# Mutating a nanobody against a MerR-type transcription regulator

Target sequence: MKKNDYGIGEVTHLTGVTIKQLRYWEEKNLIPKPERIVCGERAYRRYDEELLKLISTMKKLIDEGMTVSGASKKAQEIITDEEIKNMEVKNDA

Starting nanobody: QVQLQESGGGLVQAGGSLRLSCAASGSVTESHIMGWYRQAPGKQREFVAISYFTGDVEAGSVKGRFTISRDNAKNTVYLQMNSLEPEDTAVYYCNVKKNGRNYWGQGTQVTVSA

Co-folded model of the target and the binder:
Amino acid sequence: MKKNDYGIGEVTHLTGVTIKQLRYWEEKNLIPKPERIVCGERAYRRYDEELLKLISTMKKLIDEGMTVSGASKKAQEIITDEEIKNMEVKNDA
Amino acid sequence: QVQLQESGGGLVQAGGSLRLSCAASGSVTESHIMGWYRQAPGKQREFVAISYFTGDVEAGSVKGRFTISRDNAKNTVYLQMNSLEPEDTAVYYCNVKKNGRNYWGQGTQVTVSA
Repeated sequence: MKKNDYGIGEVTHLTGVTIKQLRYWEEKNLIPKPERIVCGERAYRRYDEELLKLISTMKKLIDEGMTVSGASKKAQEIITDEEIKNMEVKNDA
Repeated sequence: QVQLQESGGGLVQAGGSLRLSCAASGSVTESHIMGWYRQAPGKQREFVAISYFTGDVEAGSVKGRFTISRDNAKNTVYLQMNSLEPEDTAVYYCNVKKNGRNYWGQGTQVTVSA
């Protein structure tokens, strides 16, 4: 069963992006805001599969030398291009 | 789970305009990909427009004539179609990608007469 709900610690482990970076990217509107789920007296960020893919792609681009703002824009383009191609190439899988 | 319902299709003369709407039954946020695809008789489904976070993209064949937009508070995506041509005649489908899954509407017919 595919996991579609990640905590901020899991995202940092999977991507190498720090907690501080994730909060900063959210504050600067470089990534979509994750959903918040209240558990006891605290609210926790929950990241879905699409958001994890965006964060991972941004990290790769940044490691390759791109600015954070440029990486955000390019990652969105990469993700949408892949989706368009997936929808056009259904019979040739 | 997301259910999608398209509306706004119909018959229009060439050069005319239509606005398609697609309402989603479920939480759809800016982290989810929303788009429009179309299928003419005897052809494969083709990309029309896609919206993700801060970026919107329209297919080259409709660029400048069609504009995608979304209202996340209403869980709705729109396709504004201007300067319609007979070649735009097709069933238009709304698509949402959420949690790794693609959801499709039933489609709305757009027919452009010469």

The target was a MerR-type HTH transcription regulator domain-containing protein from Desulfonema limicola. The site comprised a loop at Asn29 to Pro32, an acidic patch around Asp48 and Glu50, and a helical face from Gln76 to Met87. Nanobody numbering is sequential along the chain. All structures were computed, and each effect came from comparing predicted interfaces, with nothing measured.

## Trial 1: p.Gly55Leu/p.Val57Thr

Computed binding went up, and this CDR2 double mutant became the parent sequence. Leu55 kept glycine's backbone hydrogen bond to target Gln76 and added packing against Gln76, Glu77 and Thr80. Position 57 made no steady contact before or after, so leucine covering the helix was the likelier cause, though it was not tested alone.

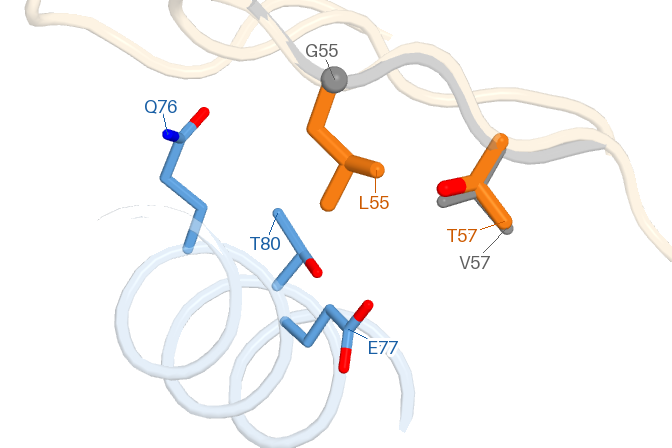
p.Gly55Leu/p.Val57Thr beside target Gln76, Glu77 and Thr80, with old side chains gray, new ones orange and target residues blue. The close-ups each come from a single predicted structure, whose polar contacts are dashed; the description keeps to bonds found in a majority of the models.

## Trial 2: p.Tyr52Phe/p.Thr54Gln

This CDR2 pair ranked level with the parent sequence, which stayed in place. Without the hydroxyl, Phe52 packed against target Leu54 instead of Thr80. The longer Gln54 reached the backbone of target Asn29 but kept only its backbone hydrogen bond to Gln76. Gains and losses may have cancelled.

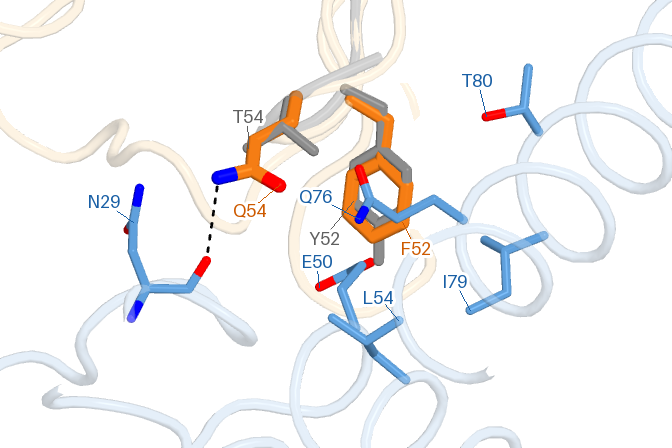
p.Tyr52Phe/p.Thr54Gln with target Asn29, Leu54, Gln76 and Thr80.

## Trial 3: p.Phe53Asn/p.Thr54His/p.Lys97Tyr/p.Gly100Ser

The variant was far inferior by the score. In CDR2, Phe53 had covered target Asn29 to Pro32 and Gln76, whereas Asn53 held only Pro32 and the Asn29 backbone. His54 lost the bonds to target Gln76. In CDR3, Tyr97 gave up a salt bridge to target Glu83, and an added hydrogen bond from Ser100 to target Glu50 evidently did not compensate.

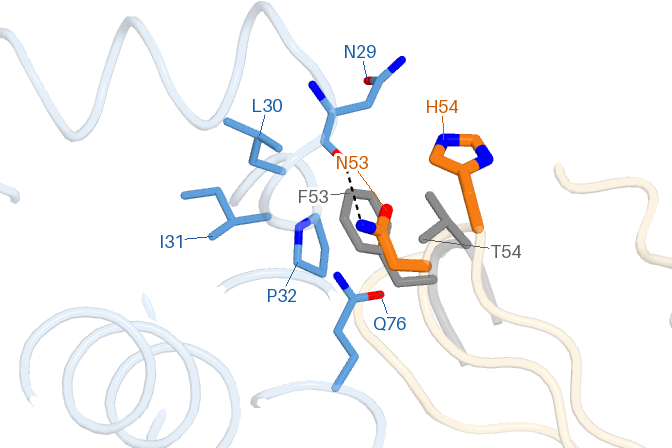
p.Phe53Asn/p.Thr54His with target Asn29 to Pro32 and Gln76.

## Trial 4: p.Glu30Gln/p.Leu55Val/p.Asp56Asn/p.Thr57Val

The ranking hardly moved. Gln30 in CDR1 rested on target Pro32 as glutamate had, suggesting that charge mattered little there. Val55 traded target Thr80 for Lys73, while positions 56 and 57 stayed peripheral.

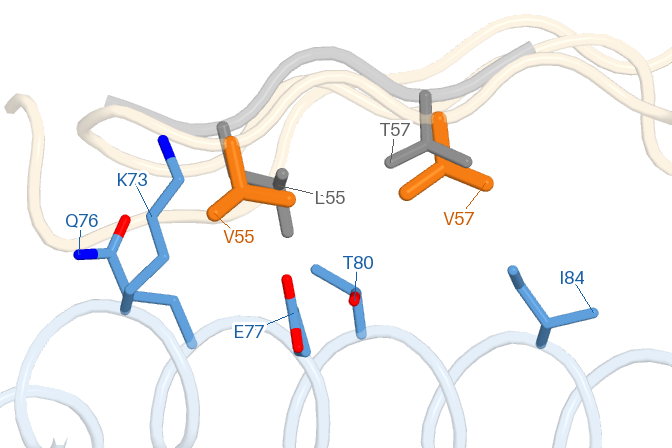
p.Leu55Val/p.Thr57Val with target Lys73, Gln76, Glu77 and Thr80.

## Trial 5: p.Glu30Phe/p.His32Arg/p.Ile33Gly/p.Phe53Gln

Computed binding fell sharply. Gln53 retained only target Pro32 and Gln76. In CDR1, Gly33 lost isoleucine's contact with target Glu83, and Phe30 shifted to target Glu35 and Asp48. Arg32 formed a salt bridge with target Asp48, but the lost packing probably outweighed it.

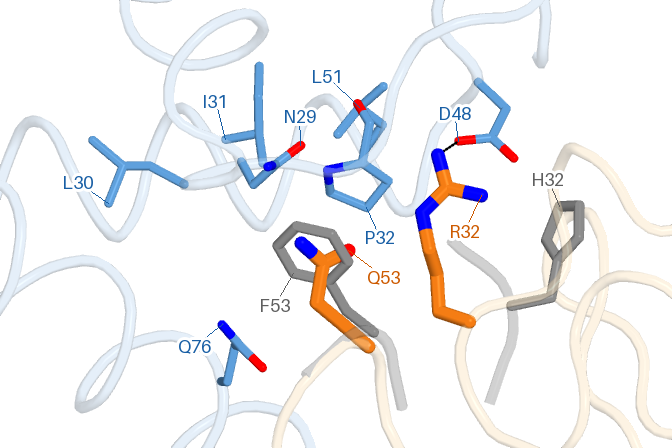
p.His32Arg/p.Phe53Gln with target Asn29 to Pro32, Asp48 and Gln76.

## Trial 6: p.Glu30Ser/p.His32Asn/p.Tyr52Phe/p.Thr54Asn

These mutations left the ranking essentially unchanged. Ser30 only grazed target Pro32, and Asn32 preserved histidine's hydrogen bond to target Asp48. Phe52 added target Leu54 and Asn54 reached the target Asn29 backbone, perhaps offsetting the lighter CDR1 packing.

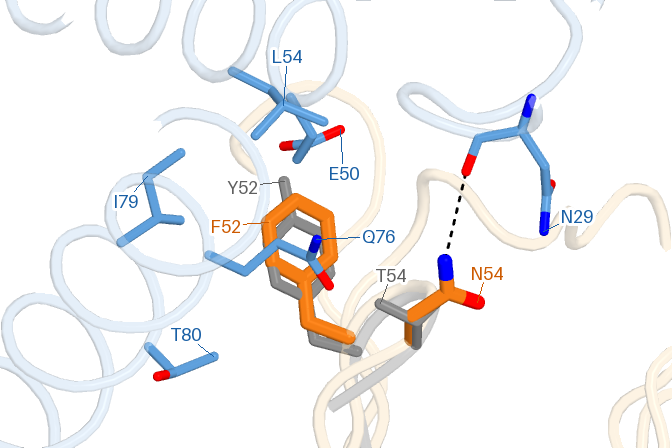
p.Tyr52Phe/p.Thr54Asn with target Asn29, Leu54 and Gln76.

## Trial 7: p.His32Tyr/p.Phe53Leu

The pair ranked lower. Tyr32 left target Asp48 and Glu50 to bond with Glu35, and nanobody Ser31 also lost Asp48. Leu53 touched the same residues as phenylalanine, so either the CDR1 disruption or the missing flat ring could have been responsible.

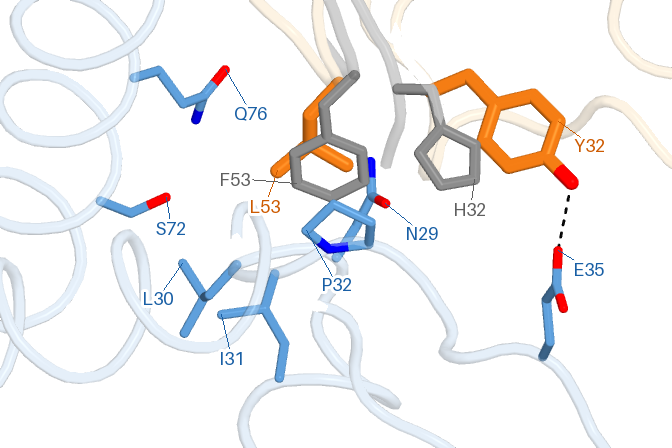
p.His32Tyr/p.Phe53Leu with target Asn29 to Pro32, Glu35 and Gln76.

## Trial 8: p.Tyr52Ile/p.Asn102Phe

A large drop in computed binding followed. Ile52 lost target Gln76 and picked up Glu83, while Phe102 in CDR3 kept target Met87 and added Lys90. A branched side chain may have fitted the helix less well than a ring, but the contacts did not explain so large a loss.

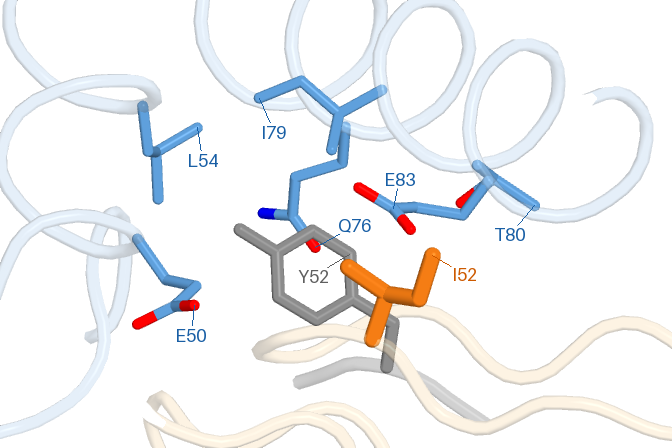
p.Tyr52Ile with target Gln76, Ile79, Thr80 and Glu83.

## Trial 9: p.Thr29Pro/p.Tyr52Phe/p.Thr54Gln/p.Leu55Ala

The variant was neither superior nor inferior by the score. Pro29 in CDR1 packed against target Glu35, which threonine had only brushed, and Phe52 and Gln54 again reached target Leu54 and Asn29. Against these gains, the short Ala55 gave up target Glu77 and Thr80, and nanobody His32 let go of the acidic patch.

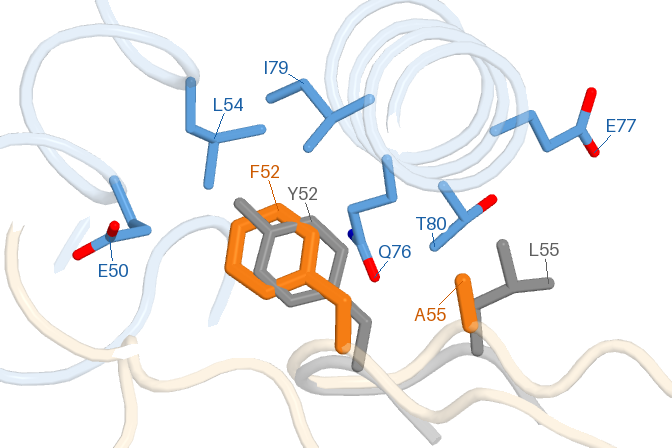
p.Tyr52Phe/p.Leu55Ala with target Leu54, Gln76, Glu77 and Thr80.

## Trial 10: p.Ile33Val/p.Asn102Asp

Computed binding held steady. Val33 still packed against target Glu83. Asp102 gained a salt bridge with target Lys90 but sat near the like-charged Glu83, so attraction and repulsion plausibly balanced.

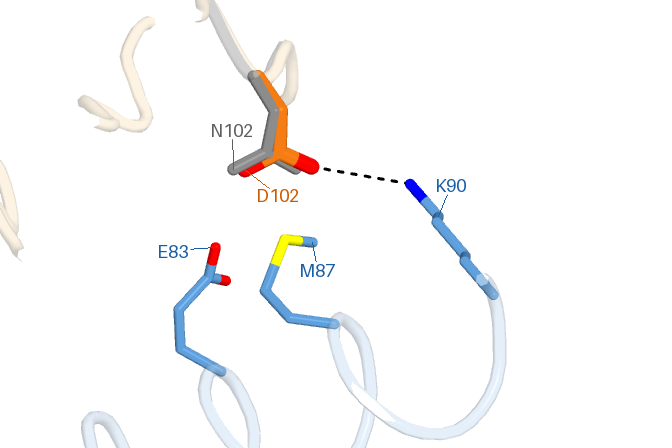
p.Asn102Asp with target Glu83, Met87 and Lys90.

## Trial 11: p.Ile33Asn/p.Thr54Met

No real change in rank resulted. Asn33 drew back from target Glu83, and Met54 kept only the backbone hydrogen bond to target Gln76. Neither the isoleucine packing nor threonine's side-chain bond seemed essential.

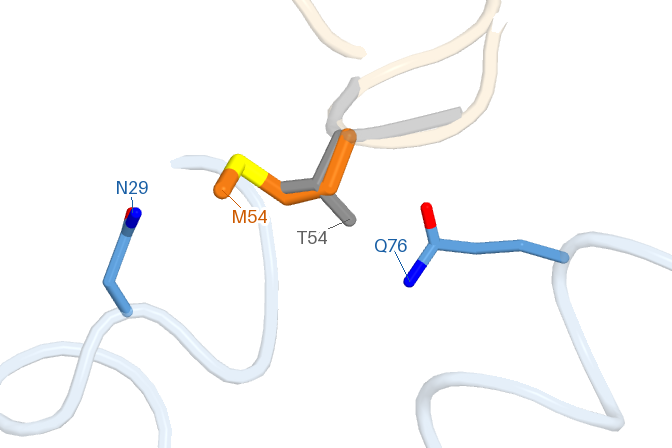
p.Thr54Met with target Asn29 and Gln76.

## Trial 12: p.Thr29Val/p.Phe53Trp/p.Lys97Asn/p.Lys98Asn

This combination was inferior by the score. The bulkier Trp53 lost target Leu30, and Asn97 reduced the salt bridge with target Glu83 to a neutral hydrogen bond. Val29 and, in CDR3, Asn98 made no steady contact. Nanobody Ser31 and His32 also lost target Asp48, leaving several possible causes.

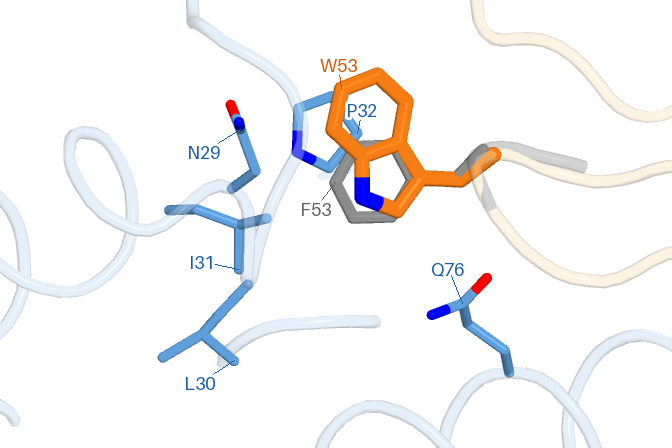
p.Phe53Trp with target Asn29 to Pro32 and Gln76.

## Trial 13: p.His32Asn/p.Thr54Asn

Computed binding went down. Asn54 reached the target Asn29 backbone, but Asn32 made only marginal contact with target Asp48 and Glu50. Both mutations had been tolerated in trial 6, where Asn32 bonded to Asp48, suggesting that its fit depended on its surroundings.

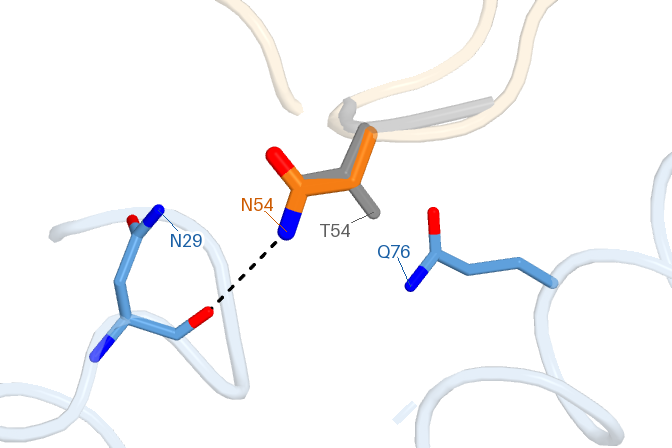
p.Thr54Asn with target Asn29 and Gln76.

## Trial 14: p.Ser31Lys/p.Ile50Val/p.Phe53Arg/p.Leu55Arg

The variant ranked below the parent sequence. Lys31 in CDR1 and Arg55 formed salt bridges with target Asp48 and Asp81, respectively, and Arg53 hydrogen-bonded to the target loop. However, Val50 in CDR2 lost target Ile84, and nanobody His32 lost target Asp48. Stripping water from the new charges may have cost more than their bonds returned.

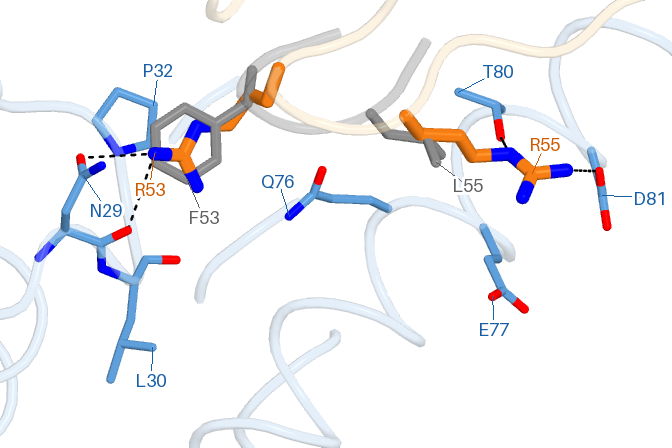
p.Phe53Arg/p.Leu55Arg with target Asn29, Leu30, Thr80 and Asp81.

## Trial 15: p.Phe53His/p.Asn99His

The two histidines ranked about even with the parent sequence. His53 kept most of phenylalanine's packing and bonded to the target Asn29 backbone, consistent with a compact ring suiting this spot. His99 in CDR3 moved from target Asn4 and Glu50 to Glu35 and Asp48, perhaps making up for CDR1's lost bonds to Asp48.

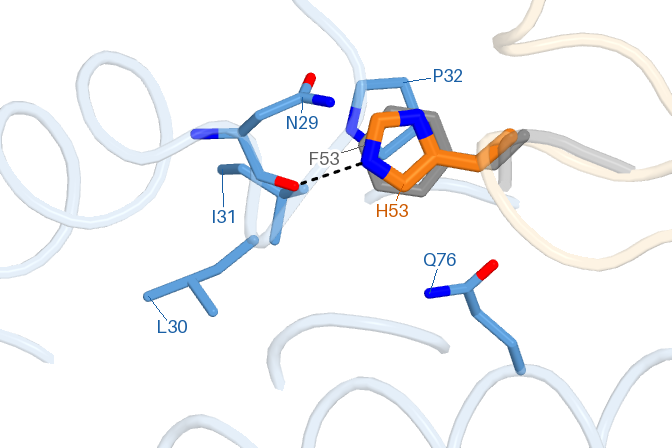
p.Phe53His with target Asn29 to Pro32 and Gln76.

## Trial 16: p.His32Tyr/p.Thr54Asn/p.Leu55Gln/p.Asn102Arg

Computed binding declined. Tyr32 had no steady partner, Asn54 kept only its backbone bond to target Gln76, and Gln55 lost target Thr80. Arg102 gained a salt bridge with target Glu83, apparently too little in return. As in trial 7, tyrosine failed to engage the acidic patch.

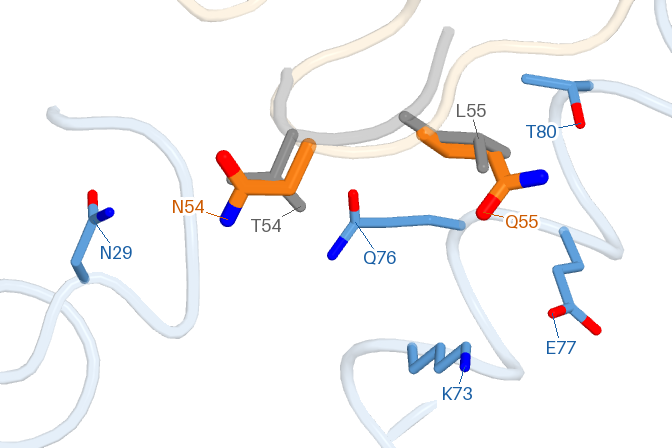
p.Thr54Asn/p.Leu55Gln with target Gln76, Glu77 and Thr80.

## Trial 17: p.Ile50His/p.Lys98His

The result was comparable to the parent sequence. His50 kept target Thr80 but lost Ile84, and His98, like lysine, only skimmed target Glu50. Both positions seemed to have some latitude.

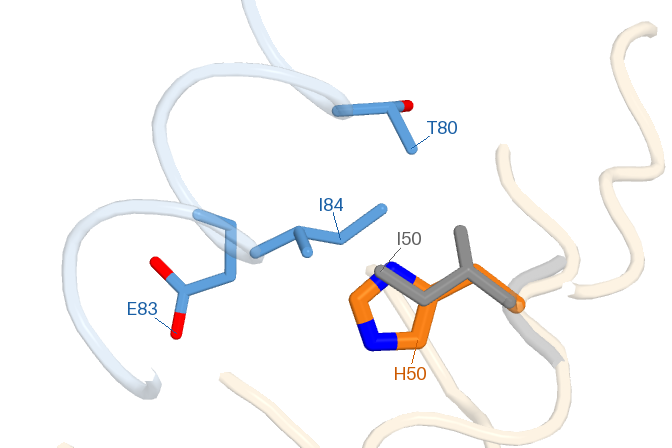
p.Ile50His with target Thr80, Glu83 and Ile84.

## Trial 18: p.Glu30Ala/p.Phe53Ser/p.Leu55Tyr/p.Asn95Tyr

This variant ranked far lower. Ser53 hydrogen-bonded to target Gln76 but uncovered Asn29 to Ile31, and Ala30 nearly lost target Pro32. Tyr55 kept leucine's partners, while Tyr95 in CDR3 added packing against target Glu83. The exposed loop was a likely contributor, echoing trials 3 and 5.

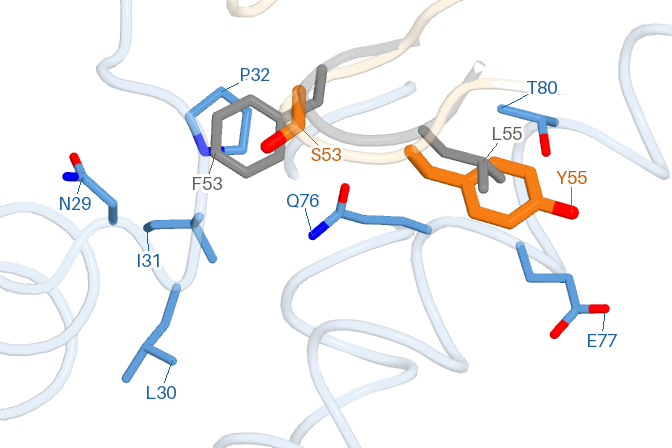
p.Phe53Ser/p.Leu55Tyr with target Asn29 to Pro32, Gln76 and Thr80.

## Trial 19: p.Thr29Pro/p.His32Asn/p.Tyr52Phe/p.Thr54Gln

The variant was superior by the score and became the parent sequence. Asn32 now hydrogen-bonded to both target Asp48 and Glu50, while Pro29 packed against target Glu35 and nanobody Ser27 bonded to it. Phe52 and Gln54 repeated their contacts from trial 2, where that pair alone had been neutral. The gain therefore appeared to need the CDR1 mutations, possibly because a rigid proline helped position Asn32.

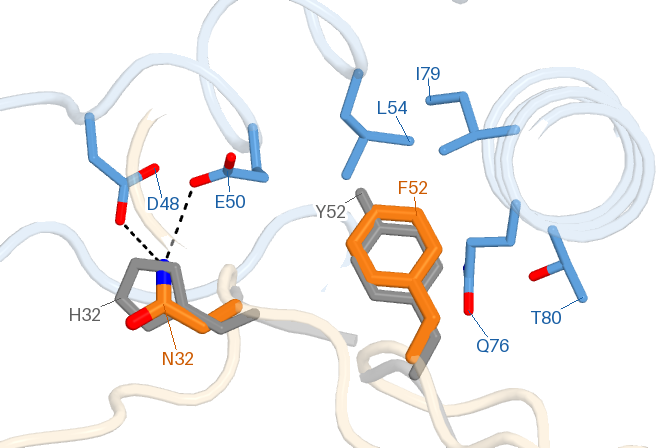
p.His32Asn/p.Tyr52Phe with target Asp48, Glu50, Leu54 and Gln76.

## The final design

The best design combined the mutations of trials 1 and 19. It ranked far higher than the start, and its interface was predicted with confidence.

Final sequence: QVQLQESGGGLVQAGGSLRLSCAASGSVPESNIMGWYRQAPGKQREFVAISFFQLDTEAGSVKGRFTISRDNAKNTVYLQMNSLEPEDTAVYYCNVKKNGRNYWGQGTQVTVSA

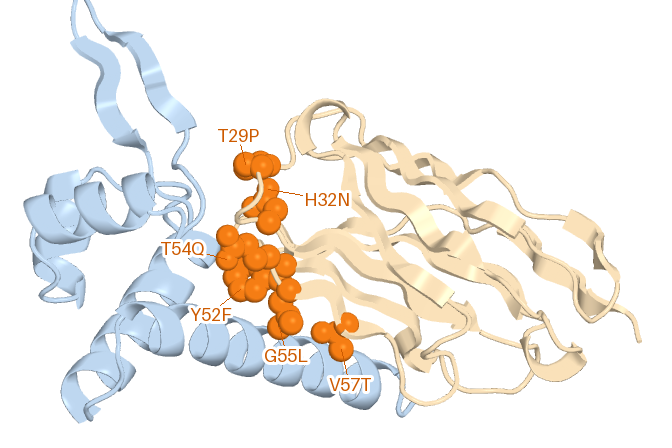
The final complex, with the target pale blue, the nanobody pale orange and side chains that differ from the start as orange spheres.

## What this target wants from a binder

The predictions favored compact rings in CDR2: Phe53 over the target's Asn29 to Pro32 loop, and Phe52 against target Leu54, Gln76 and Ile79. Histidine at 53 and tyrosine at 52 were tolerated. Nanobody positions 54 and 55 held target Gln76 through backbone bonds and accepted varied side chains, with Gln54 and Leu55 in the best design.

At the acidic patch, the predictions favored small hydrogen-bond donors, Ser31 and Asn32, in combination with Pro29. In CDR3, positions 99 and 100 bonded to target Glu50, and the positive Lys97 paired with target Glu83. Framework Tyr37, Phe47 and Trp104, never mutated, covered target Ile84 and Met87.

The choices to avoid were asparagine, glutamine or serine at 53, which accompanied large predicted losses, as did p.Tyr52Ile/p.Asn102Phe. Variants with leucine, tryptophan or arginine at 53, a bulky residue at 32, or no lysine at 97 also ranked lower, and new salt bridges never came with a higher rank. Because every trial changed several residues, these preferences remain inferences.